Interviewer: This site is a set of helices where greasy side chains lie close to both acidic and basic ones. How does a small binder cover the first kind while accommodating the charges? The target is a retrotransposon gag domain-containing protein from Aromia moschata.

Target sequence: MERKLEDTKRQVQREILENIERLGDQLHRQALQILQSIPEEQQNDYNRITEALEIRYGHKYHQVYQSQVKSRQQRTNESLQEYEADIERLIHLAYLQAPKEFLEQIGIQTFIDGLLDTEMQLALRFGRHAKISDALEAALEFKAAKEAL

Starting minibinder: SSPTERIKELLKELQDVKKFMKASGIKDIVIWLTLGMIVHKLKIAAEKLIDGEDVEKDLEEVASDIENLVKSL

Predicted starting complex, target first:
């Protein structure tokens, strides 16, 4: 009886965590849609966004999203495409002011470092990737080749 | 109430704030990012609770952040 109560409690806690994650995903997508919908000449105010967040949260704002990027790992139930898409979203939020080239390099490093399959990870480290989408393509090719064996 | 119930309450509050912001047509990216950061703090608190850690201060911070966000709307 006490064991079944603990199992139910853990199941409830996991369900709550899943709902929190779902809400977080929805909010990140909303923010990205707003950001992408702004004309380029109006997007030059990213410094204002950063300053407003720093006033409210100080350096914790940068650390929160950057910590998420640094700790992001592919989940067992997550496809390579889902994993890559989430990295792109997080990096955009974590490094609003970074040049696009740096965002791509950070994305590639984050994607490779968090791969579940360590053989794939090692293989991709030796490849040259200009964009995170190139790394995803290489990962999908590796997966297809491994499954053919 | 229990920390698990407290987290459920805060999640519901955040869902309600999101609905209000959408219904109100809020387009300010800073406000939307602020809500996302609060949700992330709640996620961290939930993960700590599952690991058996004390989350009282974490949940107090989330609650305070929600109040401050709502005041700014």
């Amino acid at each position: 009886m006490e064991r079944k109560l603990e199992d139910t409690k853990r199941q409830v806690q996991r369900e709550i965590l899943e709902n929190i994650e779902r809400l977080g995903d929805q909010l990140h997508r909303q923010a990205l849609q707003i950001l992408q919908s702004i004309p380029e000449e109006q997007q030059n105010d990213y410094n204002r966004i950063t300053e407003a967040l720093e006033i409210r949260y100080g350096h914790k704002y940068h650390q929160v999203y950057q910590s998420q990027v640094k700790s992001r790992q592919q989940r067992t139930n997550e496809s390579l495409q889902e994993y890559e898409a989430d990295i792109e979203r997080l990096i955009h939020l974590a490094y609003l002011q970074a040049p696009k080239e740096f965002l791509e390099q950070i994305g590639i490093q984050t994607f490779i470092d968090g791969l579940l399959d360590t053989e794939m990870q090692l293989a991709l480290r030796f490849g040259r990737h200009a964009k995170i989408s190139d790394a995803l393509e290489a990962a999908l090719e590796f997966k297809a080749a491994k499954e053919a064996l | 109430s229990s920390p698990t119930e407290r987290i459920k309450e805060l999640l519901k509050e955040l869902q309600d704030v999101k609905k209000f912001m959408k219904a109100s047509g809020i387009k300010d990216i800073v406000i939307w990012l602020t809500l996302g950061m609060i949700v992330h703090k709640l996620k961290i608190a939930a993960e700590k609770l599952i690991d058996g850690e004390d989350v009282e201060k974490d949940l107090e911070e989330v609650a305070s952040d929600i109040e401050n966000l709502v005041k700014s709307l």

Designer: It starts by laying its second helix along the site, with help from its first. All the structures and binding outcomes we discuss are computed, and none is measured.

Interviewer: What does H40→E do in the binder's second helix?

Designer: The modelled interaction gets stronger, making this the running best. Histidine hydrogen-bonds to target Q68. Glutamate keeps that bond, rests against target V64 and Y65, and forms a salt bridge with target R89. Pairing with that arginine probably helps.

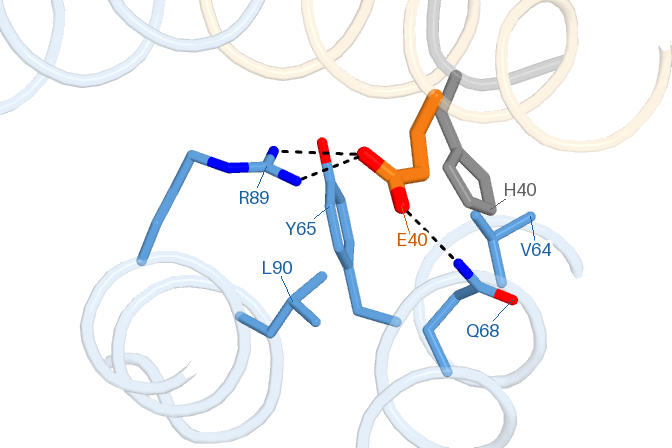
H40→E near target V64, Y65, Q68 and R89, with the old side chain gray, the new one orange and target residues blue. The close-ups each come from a single predicted structure, whose polar contacts are dashed; the text counts only contacts that most of the models share.

Interviewer: And I50→L, further along that helix?

Designer: Predicted binding is about the same, so the edit is not kept. Isoleucine touches target Q13 and L17, while leucine touches Q13 and R14, apparently an even trade.

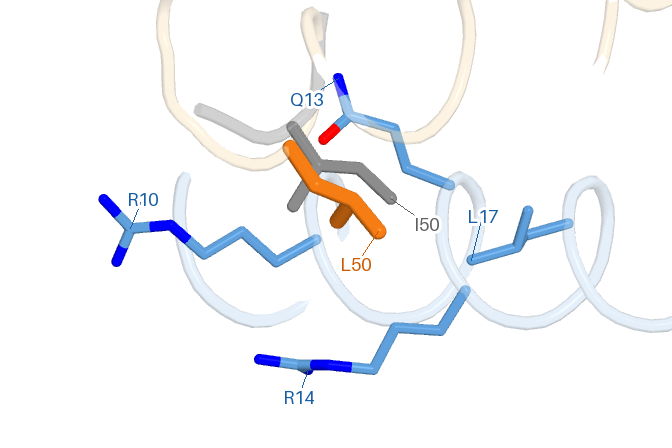
I50→L beside target Q13, R14 and L17.

Interviewer: What about T34→N + G36→M + K43→W?

Designer: This mutant ranks worse than the running best. Asparagine loses threonine's contact with target Y57. Methionine reaches target L27 and H28, but glycine's backbone hydrogen bond to target Y65 disappears. Tryptophan lies against target L17, I20 and V64, giving up lysine's salt bridge to target D86. The binder also shifts, and no single edit can be blamed.

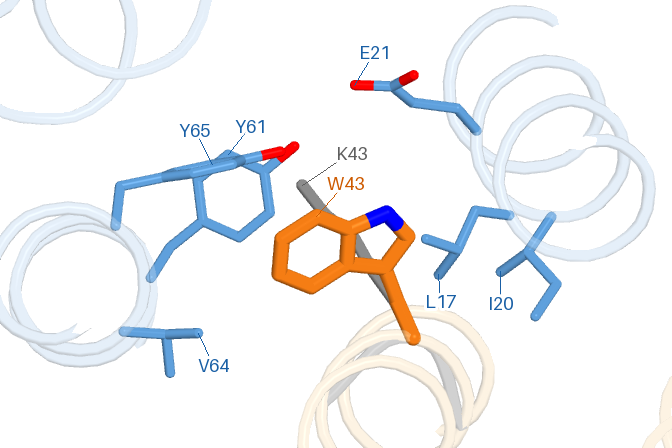
K43→W near target L17, I20, E21 and V64, with the old binder laid onto the new pose.

Interviewer: How does K43→R + E47→W + I50→Q fare?

Designer: Predicted affinity rises sharply, and all three edits join E40 in the running best. Arginine keeps the bridge to target D86 and adds one to E21, though target R72 and R89 remain close. Glutamate 47 pairs with target R75 but sits near the like charge of E21. Tryptophan removes that repulsion and lies against target L17, R72 and R75, as suits a broad aromatic ring. Glutamine trades contacts with target Q13 and L17 for a hydrogen bond to R75, which also gains a salt bridge from binder D51. The credit belongs to the combination.

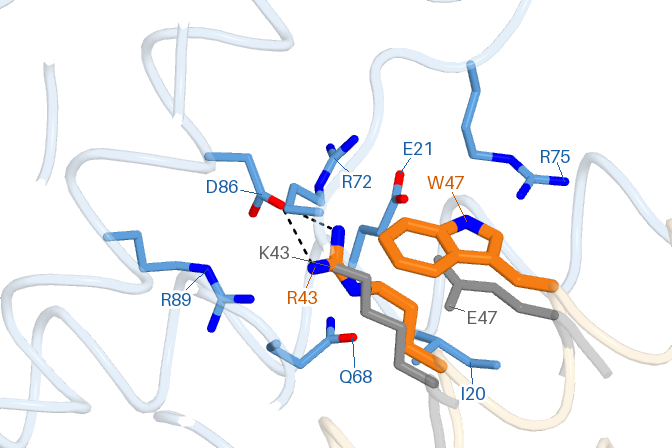
K43→R + E47→W among target E21, R72, R75 and D86.

Interviewer: Then what happens with R43→Y?

Designer: Predicted binding is much weaker, so arginine stays. Tyrosine still touches target L17 and I20, but cannot form the salt bridges to E21 and D86, and the binder moves. As the tryptophan mutant also suggests, this position seems to need positive charge.

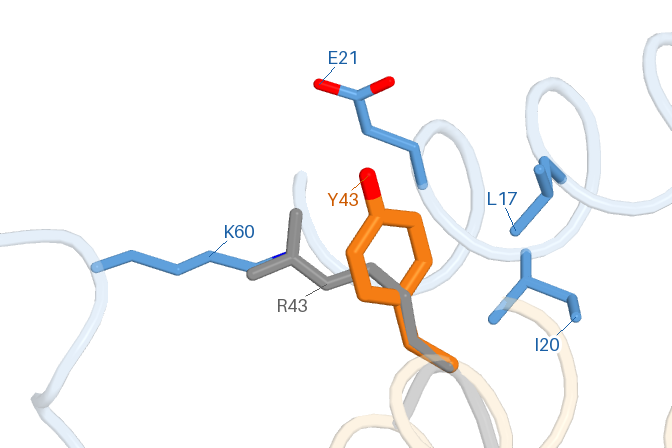
R43→Y near target L17, I20 and E21, with the old binder laid onto the new pose.

Interviewer: What comes of V30→F + W47→R + L49→S?

Designer: The combination is computed to be strongly unfavorable. Phenylalanine adds target A52 to valine's contacts with L53, R56 and Y57. Arginine 47 pairs with target E21 but brings positive charge beside R75, which loses its bonds to binder Q50 and D51. Position 49 only grazes target Q13 either way. Repulsion is a plausible cause, though it isn't isolated.

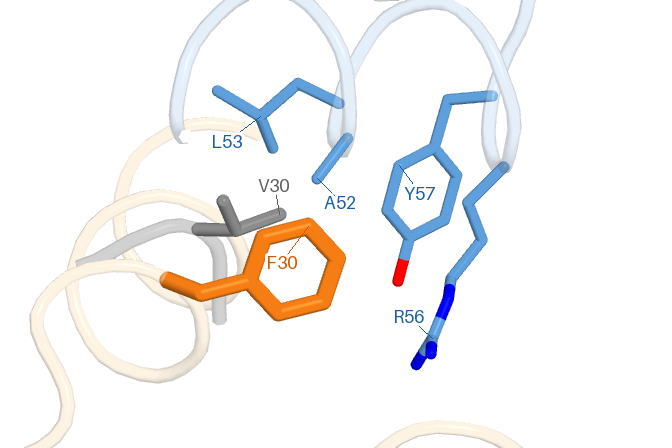
V30→F beside target A52, L53, R56 and Y57.

Interviewer: And K41→M on its own?

Designer: The modelled interaction gets far weaker. Lysine lies against target V64, whereas methionine touches target K60. Binder L33 also loses target Y61 and L96, and binder G36 loses its bond to target Y65. The cost may come from this loosening nearby, since the lysine has no salt bridge to the target to lose.

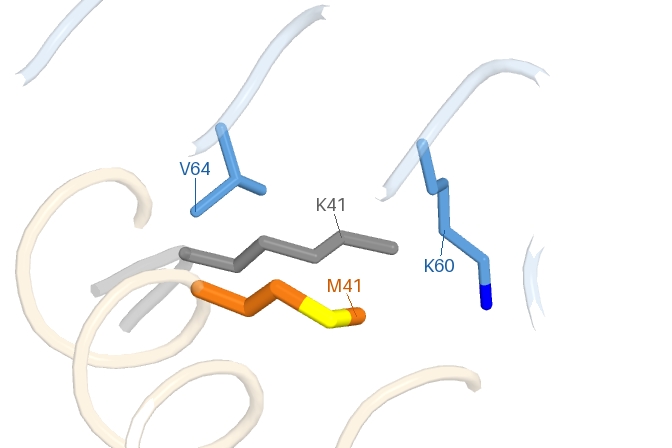
K41→M near target K60 and V64.

Interviewer: What about D28→T, in the loop before the second helix?

Designer: It ranks far worse. Aspartate forms a salt bridge with target R56, while the neutral threonine finds no lasting partner. Binder V30 loses R56 too, so the charge pair may hold this end of the helix in place.

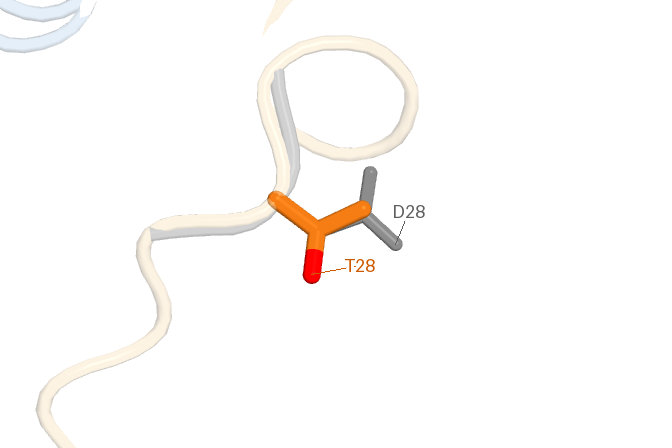
D28→T with the old binder laid onto the new pose and no target residue close enough to draw.

Interviewer: How about G36→S, back in the second helix?

Designer: Predicted affinity is essentially level, and glycine stays. Serine preserves the backbone bond to target Y65, adds another hydrogen bond to it and touches target L27. A small side chain seems to fit, but the added contacts bring no clear gain.

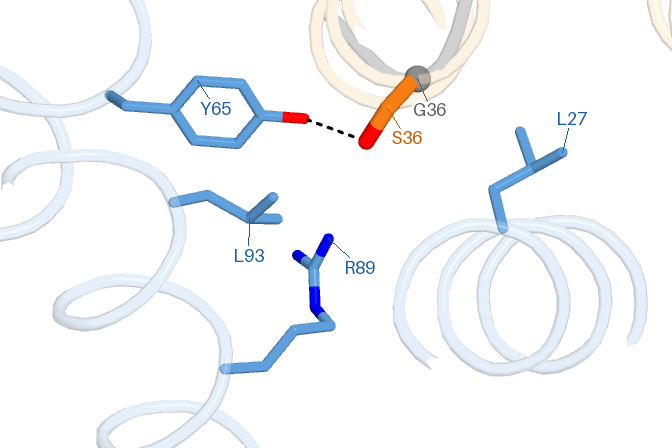
G36→S near target L27 and Y65.

Interviewer: What does L42→F do?

Designer: Predicted affinity falls steeply. Both side chains rest on target I20, so that contact doesn't explain it. Elsewhere, binder E40 loses target V64 and binder D65 loses its salt bridge to target K60. Perhaps the larger ring disturbs how the helices sit.

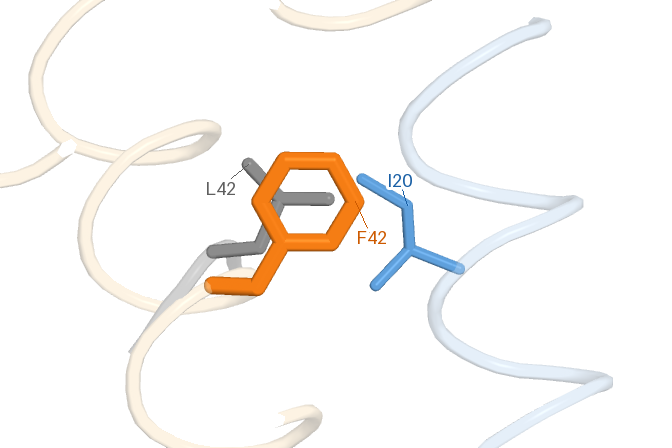
L42→F beside target I20.

Interviewer: And L11→Y + M37→V + S72→T, spread over all three helices?

Designer: Predicted binding is weaker. Tyrosine adds target I16 and L23 to leucine's contacts with N19 and I20. Valine keeps target Y61, V64 and Y65 but lacks methionine's contact with K60, which also loses its bridge to binder D65. Threonine gives up serine's faint touch on target Y57. The losses at K60 may matter, but the edits can't be separated.

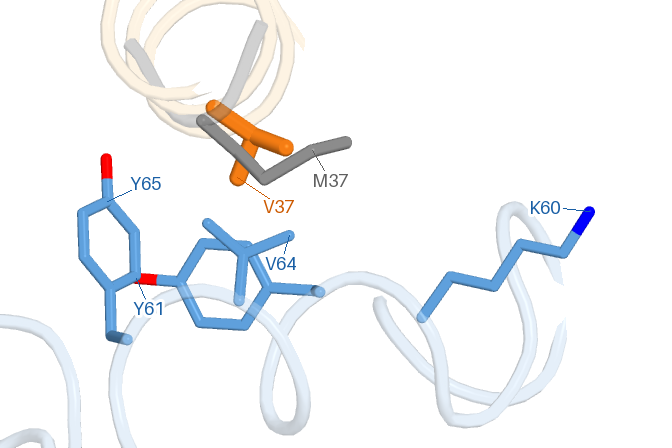
M37→V near target K60, Y61, V64 and Y65.

Interviewer: What about K22→L + T34→V + A46→Y?

Designer: The modelled interaction gets weaker. Position 22 still only brushes target Q30, and valine keeps threonine's contact with target Y57. Where alanine scarcely reaches the target, tyrosine presses against I16, L17 and I20 and hydrogen-bonds to the backbone of Q13. However, binder W47 loses target L17 and binder Q50 loses target R75. The new ring may crowd out its neighbors.

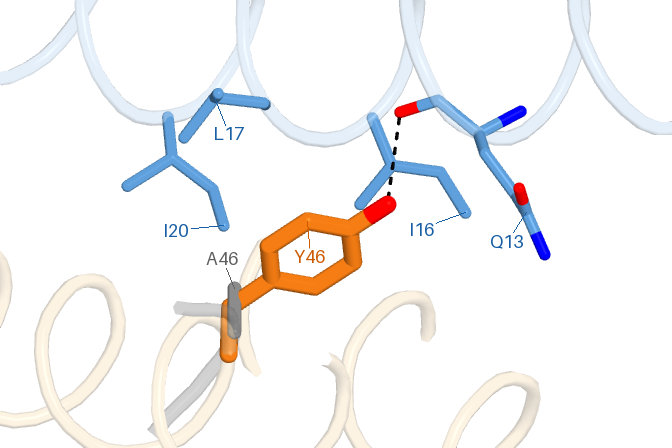
A46→Y among target Q13, I16, L17 and I20.

Interviewer: How does I44→S fare?

Designer: It is computed to be highly unfavorable. Isoleucine sits against target Q68. Serine hydrogen-bonds to that glutamine instead, while binder E40 loses its own bond to it. The new bond probably doesn't repay the lost nonpolar surface and the lost E40 bond.

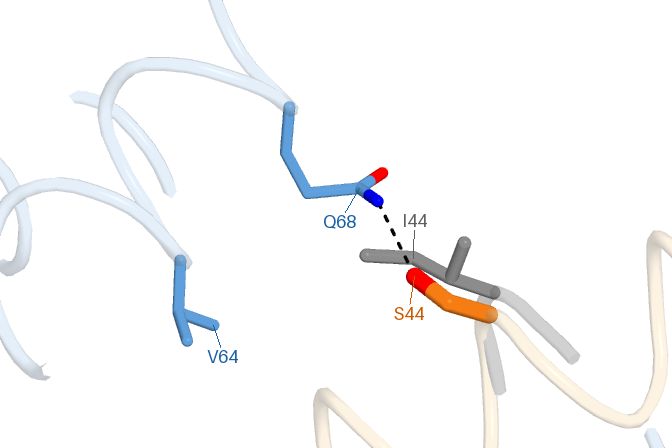
I44→S near target V64 and Q68.

Interviewer: And E40→V?

Designer: Predicted binding is far weaker. Valine touches only target Y61, giving up glutamate's contacts with V64 and Y65 and its bonds to Q68 and R89. Binder D28 also loses target R56. The order of glutamate, histidine and valine suggests that polar bonding matters here, with negative charge preferred.

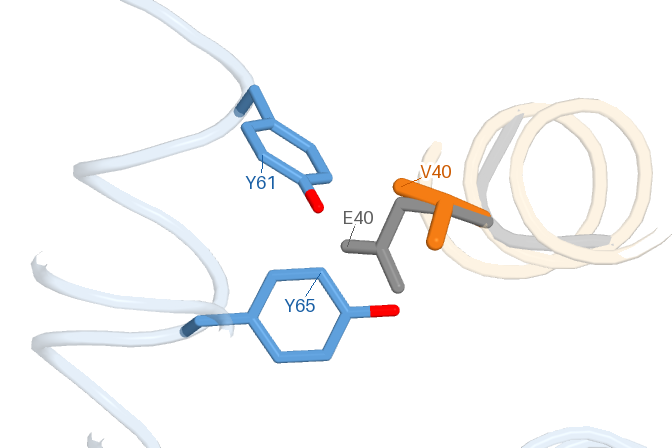
E40→V near target Y61 and Y65, with the old binder laid onto the new pose.

Interviewer: What happens with L14→K in the first helix?

Designer: The mutant ranks far worse, and its placement on the target becomes uncertain, so its contacts can't be read. Leucine only skims target L23. It may mainly support the binder's own core, where a charge would be costly, but that is a guess.

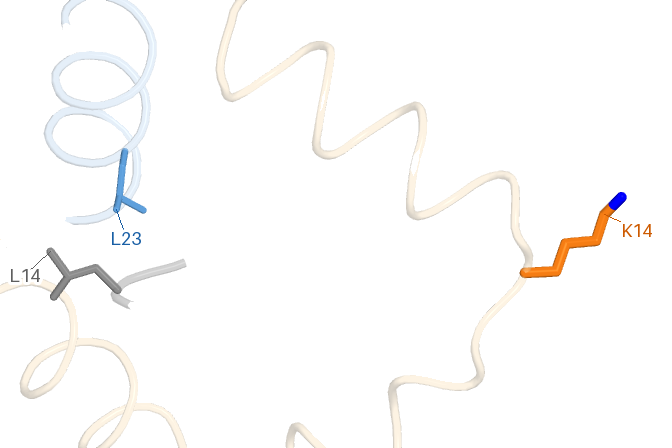
L14→K near target L23, with the mutant laid onto the earlier design's pose.

Interviewer: What about K18→L + K27→E + M37→I?

Designer: Predicted affinity drops a long way. Leucine touches target L23, Q26 and L27 but cannot make lysine's hydrogen bond to Q26. Loop position 27 stays at the fringe of target I34. Isoleucine keeps target Y61 and Y65 but loses K60 and V64, and binder E40 loses its bond to target Q68. Several of these changes could contribute.

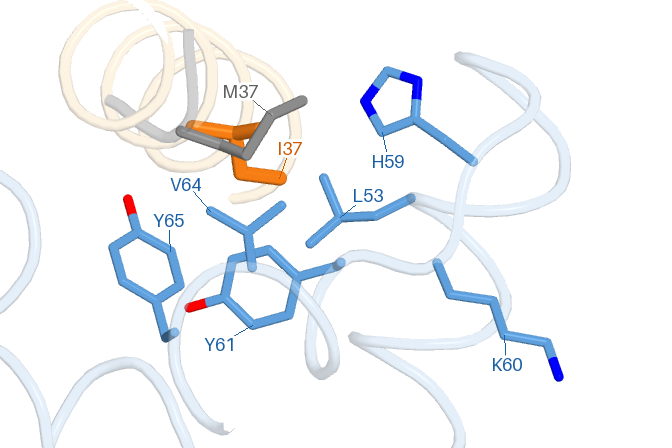
M37→I near target K60, Y61, V64 and Y65.

Interviewer: Which design comes out best overall?

Designer: The one carrying H40→E + K43→R + E47→W + I50→Q. It ranks far better than the start, and its predicted interface is confident.

Final sequence: SSPTERIKELLKELQDVKKFMKASGIKDIVIWLTLGMIVEKLRIAAWKLQDGEDVEKDLEEVASDIENLVKSL

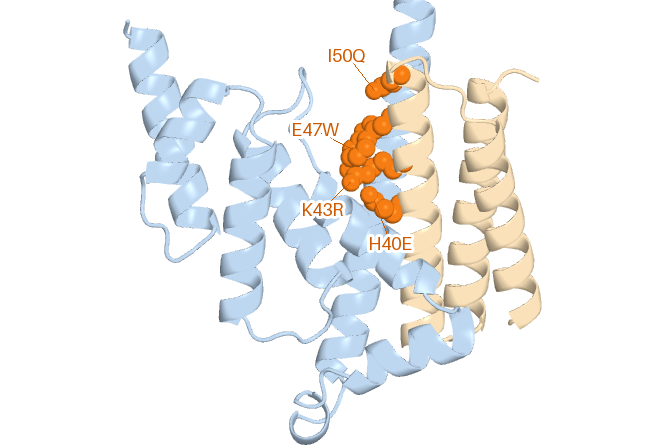
The whole final complex, with the target pale blue, the binder pale orange and side chains that differ from the start as orange spheres.

Interviewer: So what does this target want from a binder?

Designer: The predictions favor a nonpolar helix face with well-placed charges. Binder I29, V30, W32, L33, L35 and V39 cover the greasy surface around target L27, I34 and L53. They favor acids at binder 28 and 40, facing target R56 and R89, and arginine at 43, between target E21 and D86. Binder W47 and Q50, supported only as part of a combination, join D51 around target R75.

They also favor keeping binder L14, K41, L42 and I44, a small residue at 36 and, less certainly, the long methionine at 37. Avoid removing the paired charges or putting a ring at 42 or 43, and be wary of bulk at 46 or positive charge at 47. An added contact is no promise of stronger predicted binding, especially when neighboring residues lose theirs.